# Fitting a helical minibinder to the loops of a DF family protein

The surface this binder covers is made of loops. It belongs to a DF family (seleno)protein from Actinomycetes, shown here as what may be a single domain, and it mixes nonpolar side chains, exposed backbone and a few charges. All structures and binding effects described here are computer predictions, with nothing measured.

The target sequence: MLIQVVYFEGCPNWQITHRRLLTALEATGHAGVTVDLVAVGSPEAAAAAGFAGSPTVLVDGRDLFPDAAPVTELACRVYRSPQGLSGSPSPEVLVAALNDLPTAV

The starting minibinder, 93 residues long: DQSDEESMYKFIESKLKHLIKKAKKFDKKLTKMFEKMLKALEKKESPGLREFLIEELEKSIDIIKKKKNEKGANKTVFNFMLALLYQILKLLR

Computed backbone of the complex, before any changes:
Amino acid sequence: MLIQVVYFEGCPNWQITHRRLLTALEATGHAGVTVDLVAVGSPEAAAAAGFAGSPTVLVDGRDLFPDAAPVTELACRVYRSPQGLSGSPSPEVLVAALNDLPTAV
Amino acid sequence: DQSDEESMYKFIESKLKHLIKKAKKFDKKLTKMFEKMLKALEKKESPGLREFLIEELEKSIDIIKKKKNEKGANKTVFNFMLALLYQILKLLR
């Protein structure tokens, strides 16, 4: 299982998303899974990386969140949480999304 | 729902304040445009607030895209502003 955080440096929430993701992976039984940080700096690089706004979390090349829409511009992403709108998924949202992943074949 | 719309406008307010802080050092016209949007949000000018914000955001994006393509432009600052503007625009559409 390969996990990537695809980000634009100008959108600051990728750092907290990375930390939350590592904690959520441990909490969901995925300790030791590698998380790659993928910086994008152009619309072309973003399109090639599966970017849906910064930060994007990919699991084996697919966006962790099923409502993701690809974007052609370097945009900051909005996530919904119980506390409201944010630039990062909440820990609870990350845990729920990781627990919804299909079981490995 | 009323609370979802309030949360959206509070989020947008926060992002406009950030944009103003960045723009003040680079562009007086962009700063005034962002301040106009912030004032409209604070006054809760309705009807038509959403449509007004969309129109002003689209104008700002066009201005920044032109400035970013000029020789010697600080692309990092302009790309940062665009990233926030697209974030806001997605919420309004």

Binder helix 4 makes most of the contacts, placing F80, A83, Y86, Q87 and L91 against the loops. From helix 1, D4 forms a salt bridge with target R80, and F11 rests on target V78, L85 and S86. Each candidate is made from the best design so far, the parent sequence, and compared with it. Edits always name binder residues.

## The middle of helix 4

What happens when F80W and A83Q enlarge two interface side chains? The pair is predicted to destabilize the complex severely and is dropped. In the parent sequence, F80 lies on target G10, while A83 sits against target F8 and A75 and shares a backbone hydrogen bond with target C76. The candidate cannot be placed reliably. Backbones this close may leave no room for glutamine, though the tryptophan could also be responsible.

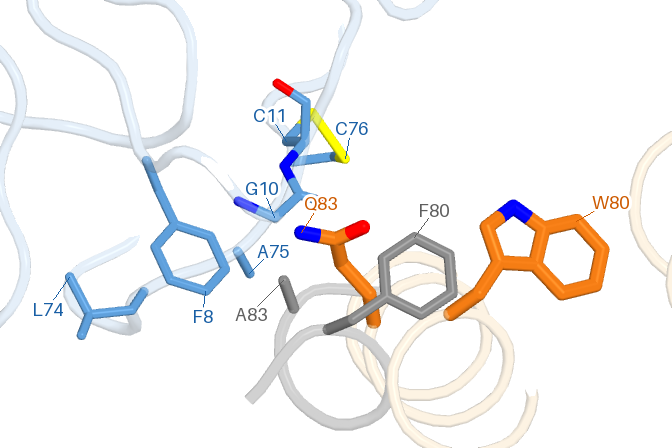
A83Q and F80W near target F8, G10, A75 and C76, with old side chains gray, new ones orange and target residues blue. These views use one predicted model apiece and draw its polar contacts as dashes; the text follows the consensus of the predictions, so the two can differ.

How about T76V with A83G? These edits are expected to help, and both enter the parent sequence. Binder V76 grazes target G10, where threonine had no steady partner. G83 gives up alanine's packing but keeps the backbone bond to target C76. Binder F80 also gains target P12, while F11 loses target V78. Removing a methyl group may let the helix settle differently, but the two edits cannot be judged separately.

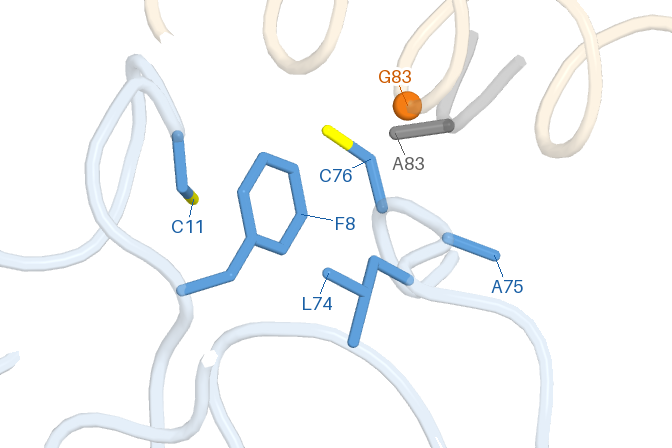
A83G beside target F8, A75 and C76.

Do L84V and Y86F make a difference? The predicted stability is about the same, so neither is kept. The shorter V84 retains a light contact with target C76 and loses one with target P12. Binder F86 covers target E73 and A75 as tyrosine does, which suggests that the hydroxyl contributes little.

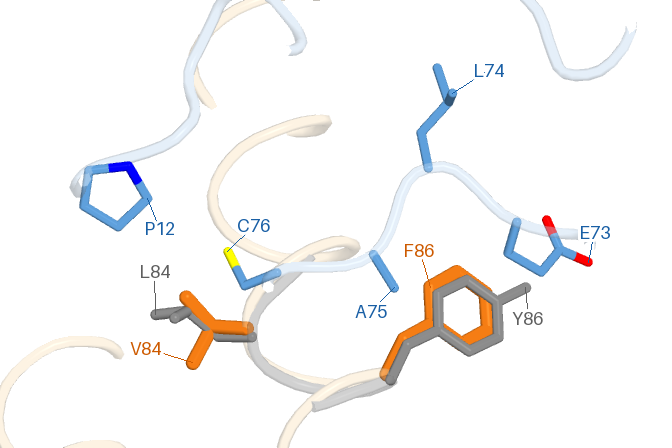
Y86F and L84V with target P12, E73, A75 and C76.

## Helix 1 and the loop around target L85

What follows from S7N and F11L? They are expected to hurt badly, and the parent sequence stands. Binder S7 only brushes target G84 and L85, whereas F11 lies firmly against target L85 and S86. No dependable bound arrangement emerges after the edits. Losing the broad aromatic ring is a plausible cause, although asparagine's part is unknown.

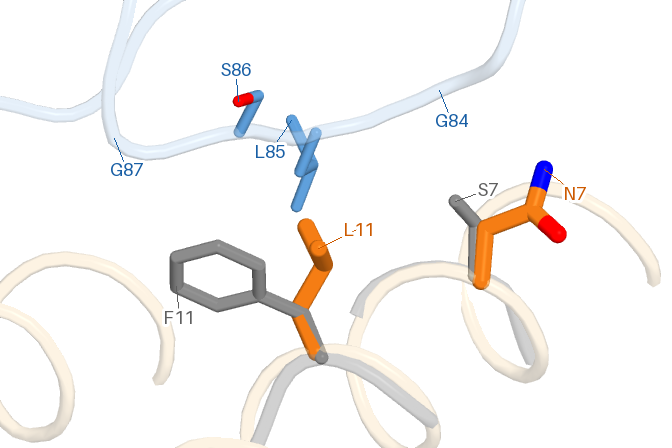
F11L and S7N, laid onto the parent's pose, near target G84, L85 and S86.

And if the edits are S7E and K75R? This candidate is predicted to stabilize the complex and becomes the parent sequence. Binder E7 skims target G84 and L85 much as serine does, and neither lysine nor arginine at binder position 75 holds a steady target contact. These contacts do not explain the gain.

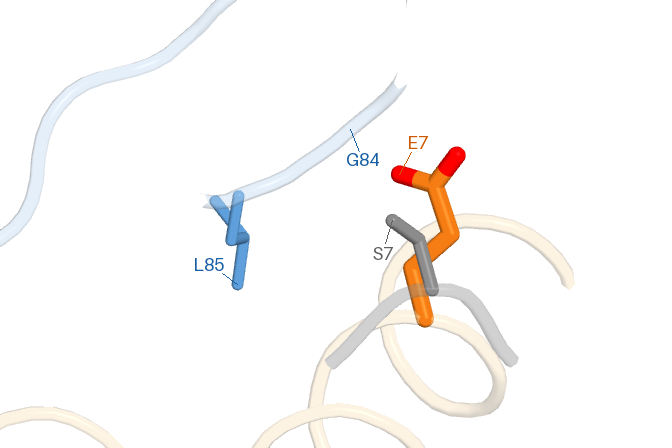
S7E next to target G84 and L85.

## The C-terminal end of helix 4

How does the complex respond to Q87E, K90E and L91M? Strong destabilization is predicted, and all three are discarded. Binder Q87 lies against target C76 and V78 and hydrogen-bonds to the backbone of R77. Binder L91 meets target V78 and L85, and K90 just reaches target V71. The edited binder finds no convincing placement. One possible reason is that glutamate at 87 brings a charge onto a largely nonpolar patch and cannot donate a hydrogen bond as glutamine can.

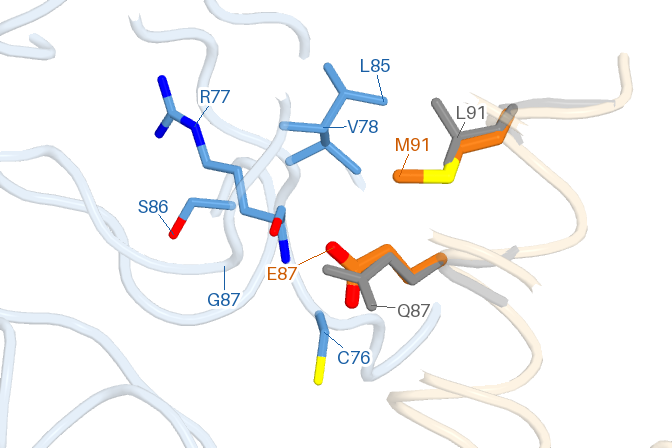
Q87E and L91M, overlaid on the parent's pose, with target C76, R77, V78 and L85.

What if K90E comes with Y86L instead? The effect is expected to be neutral, leaving the parent sequence unchanged. Leucine takes over tyrosine's contacts with target E73 and A75. Binder E90 loses the faint contact with target V71, while binder K65 gains a salt bridge to target E73. Since K90E is tolerated here, suspicion for the previous result shifts toward Q87E or L91M.

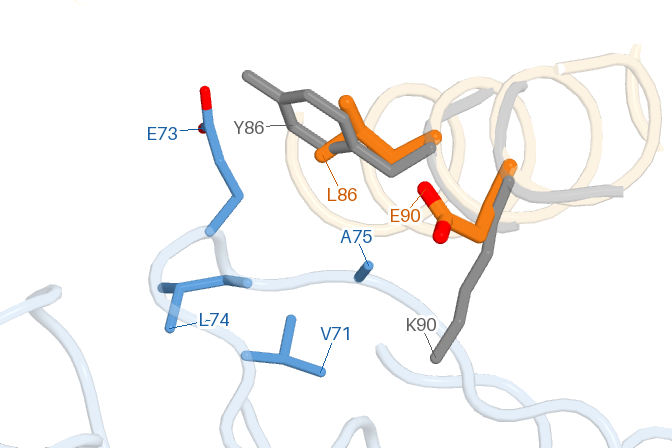
Y86L and K90E alongside target V71, E73 and A75.

## Side chains facing target A75, V78 and L85

Where do F11M and Y86W lead? They are predicted to destabilize the complex greatly and are not retained. The parent sets F11 against target L85 and S86, and Y86 against target E73 and A75, but the candidate's position is too uncertain to assign contacts. Flexible methionine may replace a rigid ring poorly, or tryptophan may be too bulky for its site.

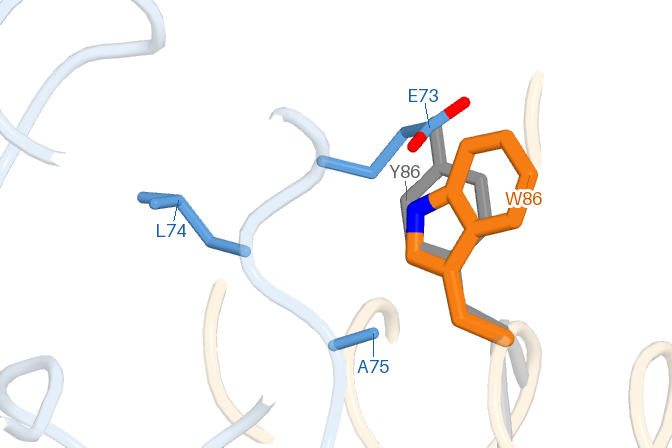
Y86W, superimposed on the parent's pose, near target E73, L74 and A75.

Then what of F11Y together with L82V? The combination is expected to hurt, so it is set aside. Binder Y11 keeps target L85 but loses S86, while binder position 82 touches target L74 lightly with either side chain. The lost contact hints that a polar hydroxyl fits poorly here, though the smaller valine, which favors helices less, may contribute.

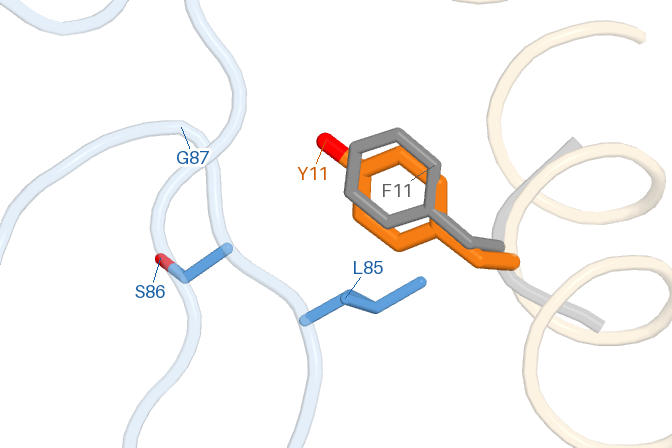
F11Y beside target L85, S86 and G87.

What does Q87M do on its own? It is predicted to stabilize the complex and joins the parent sequence. Methionine keeps the contacts with target C76 and V78 but gives up the hydrogen bond to the backbone of target R77. Binder L84 now also presses against target C76. A polar group must shed water to bond at an interface, so nonpolar packing may be worth more here than the bond it replaces.

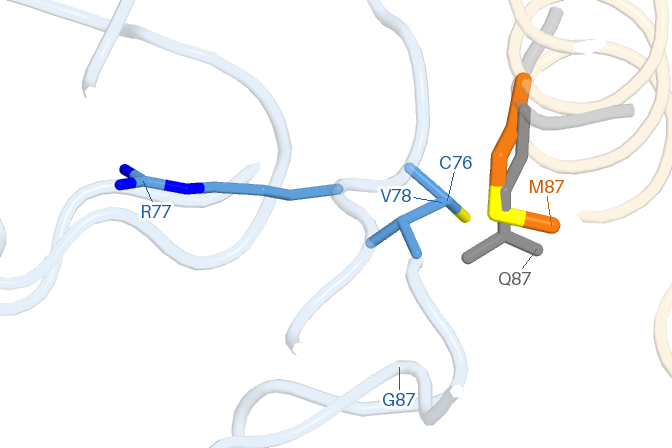
Q87M with target C76, R77 and V78.

Does anything change with K68F and Y86R? Little change in stability is predicted, and neither edit is carried forward. Binder position 68, on helix 3, has no steady target contact either way. R86 preserves the packing against target E73 and A75 and adds a hydrogen bond to the backbone of target L74. An extra bond need not yield a net gain.

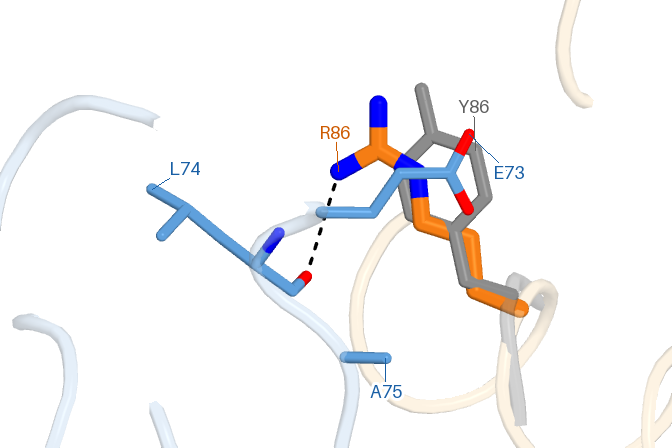
Y86R next to target E73, L74 and A75.

How do E7S, F11W and V76T fare together? They are expected to hurt a great deal and are rejected. In the current parent sequence, E7 forms a salt bridge with target R80 and leans on target L85, F11 contacts target V78, L85 and S86, and V76 meets target E9. The candidate has no trustworthy docked structure. Serine cannot supply the salt bridge, and tryptophan may crowd the loop, but no single cause is isolated.

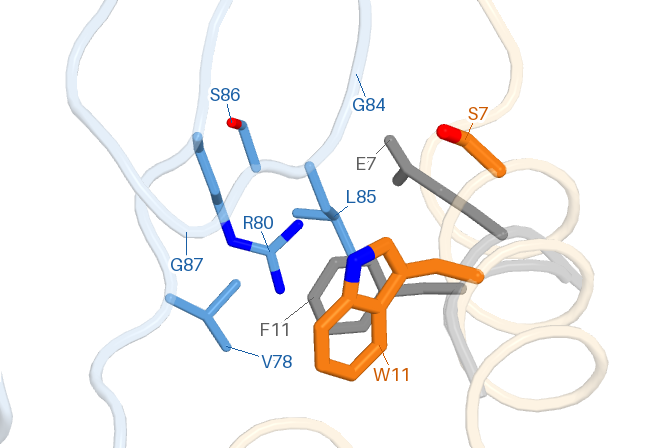
F11W and E7S among target V78, R80, L85 and S86.

## Around target E73 and C76

What comes of pairing L84I with Y86R? Predicted stability stays roughly level, and the parent sequence remains. Isoleucine, which branches nearer the backbone, trades leucine's firm contact with target C76 for glancing ones with target P12 and C76. Binder R86 again lies along target E73 and A75 and bonds to the backbone of L74, without evident net benefit.

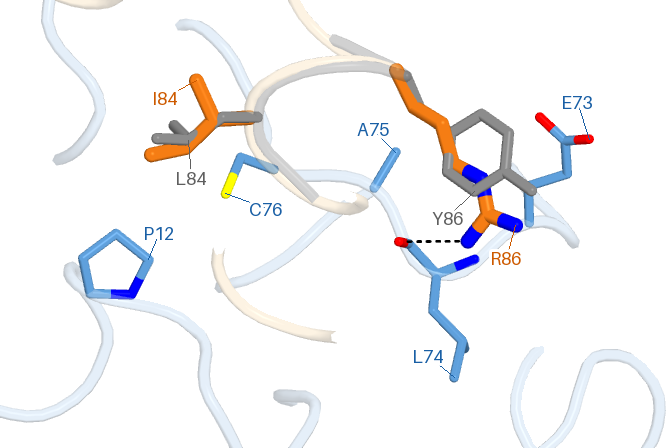
Y86R and L84I near target P12, E73, L74 and C76.

What should we expect from L84F, Y86I and M87E? A large destabilization is predicted, so none survives. In the parent, L84 contacts target C76, Y86 covers target E73 and A75, and M87 rests on target C76 and V78. No clear binding mode remains afterward. Both candidates with glutamate at 87 share this fate, consistent with a penalty for burying charge, although each carries other edits.

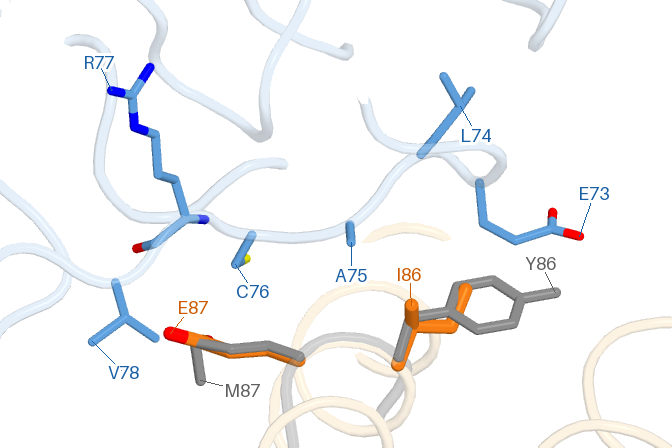
M87E and Y86I, placed on the parent's pose, with target E73, A75, C76 and V78.

And what about F80Y, Y86R and K90R? Together they are expected to help, and all three pass into the parent sequence. Binder Y80 stays on target P12, and R90 stays on target V71. R86 keeps the packing against target E73 and A75, bonds to the backbone of L74, and this time forms a salt bridge with E73. That charge pairing may matter, but the earlier Y86R candidates show no gain, so the credit belongs to the combination.

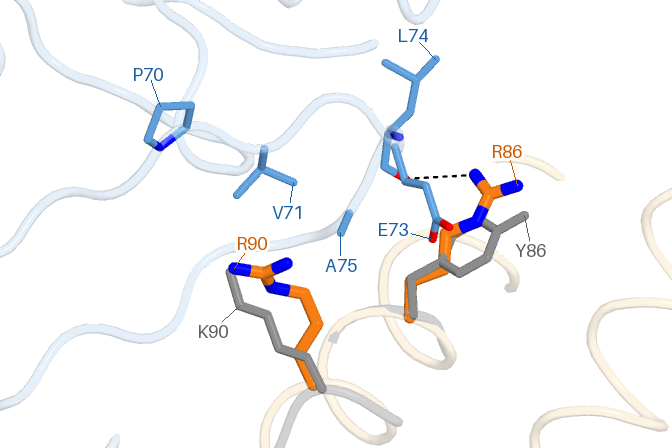
Y86R and K90R beside target V71, E73, L74 and A75.

Which way do E7Y and M87Q move things? They are predicted to destabilize the complex and are left behind. Binder Y7 contacts target G84, giving up glutamate's salt bridge to target R80 and its packing and backbone hydrogen bond with target L85. Q87 still meets target C76 and V78 and restores the bond to R77. Binder L91 gains target L85, but binder L84 loses its packing against target C76, and binder N79 its bond to the backbone of target E9. The result fits the earlier preference for methionine, with the lost salt bridge as another possible cost.

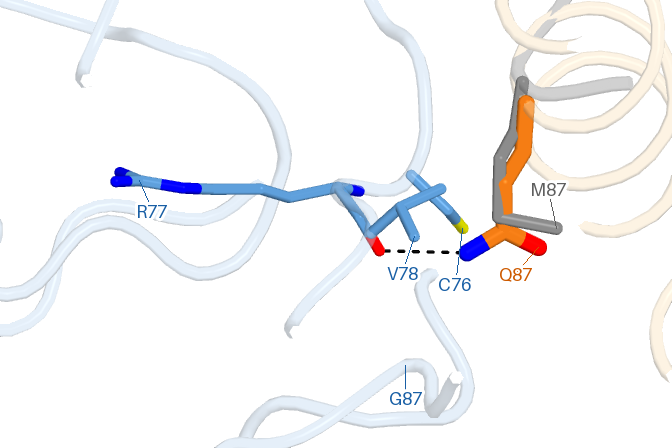
M87Q against target C76, R77 and V78.

What is the effect of E51N with L84I? They are expected neither to help nor to hurt appreciably, and are not adopted. Binder position 51, on helix 3, has no lasting target contact before or after. I84 again replaces close packing against target C76 with light touches on P12 and C76, an exchange this site seems to tolerate.

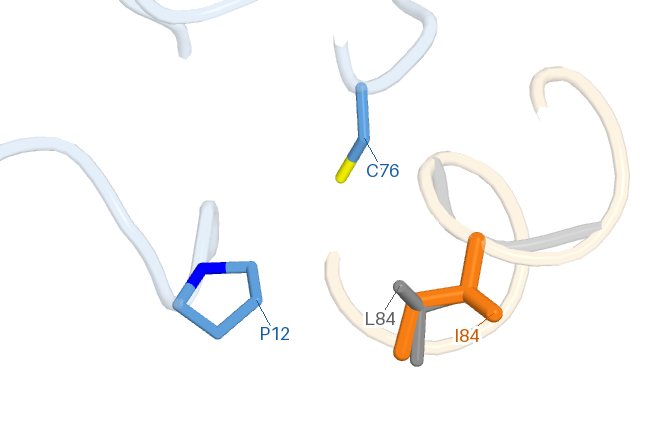
L84I with target P12 and C76.

## The interface as a whole

The best design is the candidate that introduces F80Y, Y86R and K90R, having inherited S7E, K75R, T76V, A83G and Q87M. It is predicted to form a far more stable complex than the starting design, and its interface is modelled with confidence.

Its sequence: DQSDEEEMYKFIESKLKHLIKKAKKFDKKLTKMFEKMLKALEKKESPGLREFLIEELEKSIDIIKKKKNEKGANRVVFNYMLGLLRMILRLLR

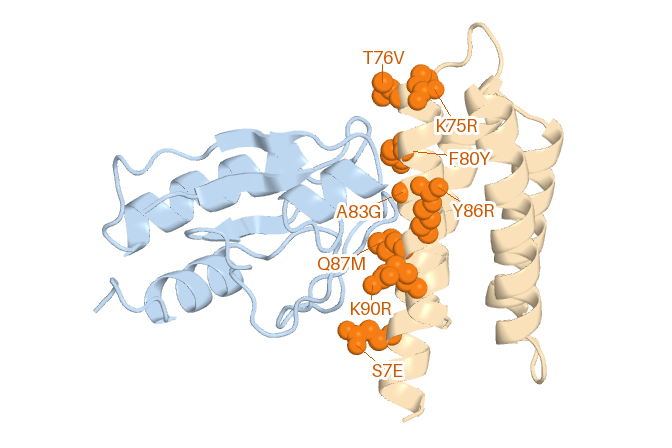
The final complex, with the target pale blue, the binder pale orange and side chains that differ from the start as orange spheres.

So what does this target want? The predictions favor a helix lying close enough for binder position 83 to share a backbone hydrogen bond with target C76, with tiny glycine there in the best design. They favor nonpolar side chains over target C76 and V78, supplied by binder L84, M87 and L91. Methionine at 87 is the only preference established by a lone edit, while position 84 appears to accept valine or isoleucine too.

Around this center, the favored combination puts binder N79 by target F8 and E9, an aromatic ring at 80 on target P12, and arginines at 86 and 90 against target E73 and V71. Position 86 also tolerates tyrosine, phenylalanine and leucine. On helix 1, the predictions favor glutamate at 7 to pair with target R80, and phenylalanine at 11 against target L85 and S86.

The changes to avoid are replacing binder F11, putting glutamate at 87, and enlarging positions 80 and 83 together. Every candidate with one of these is expected to hurt, although each warning rests on edits made in combination.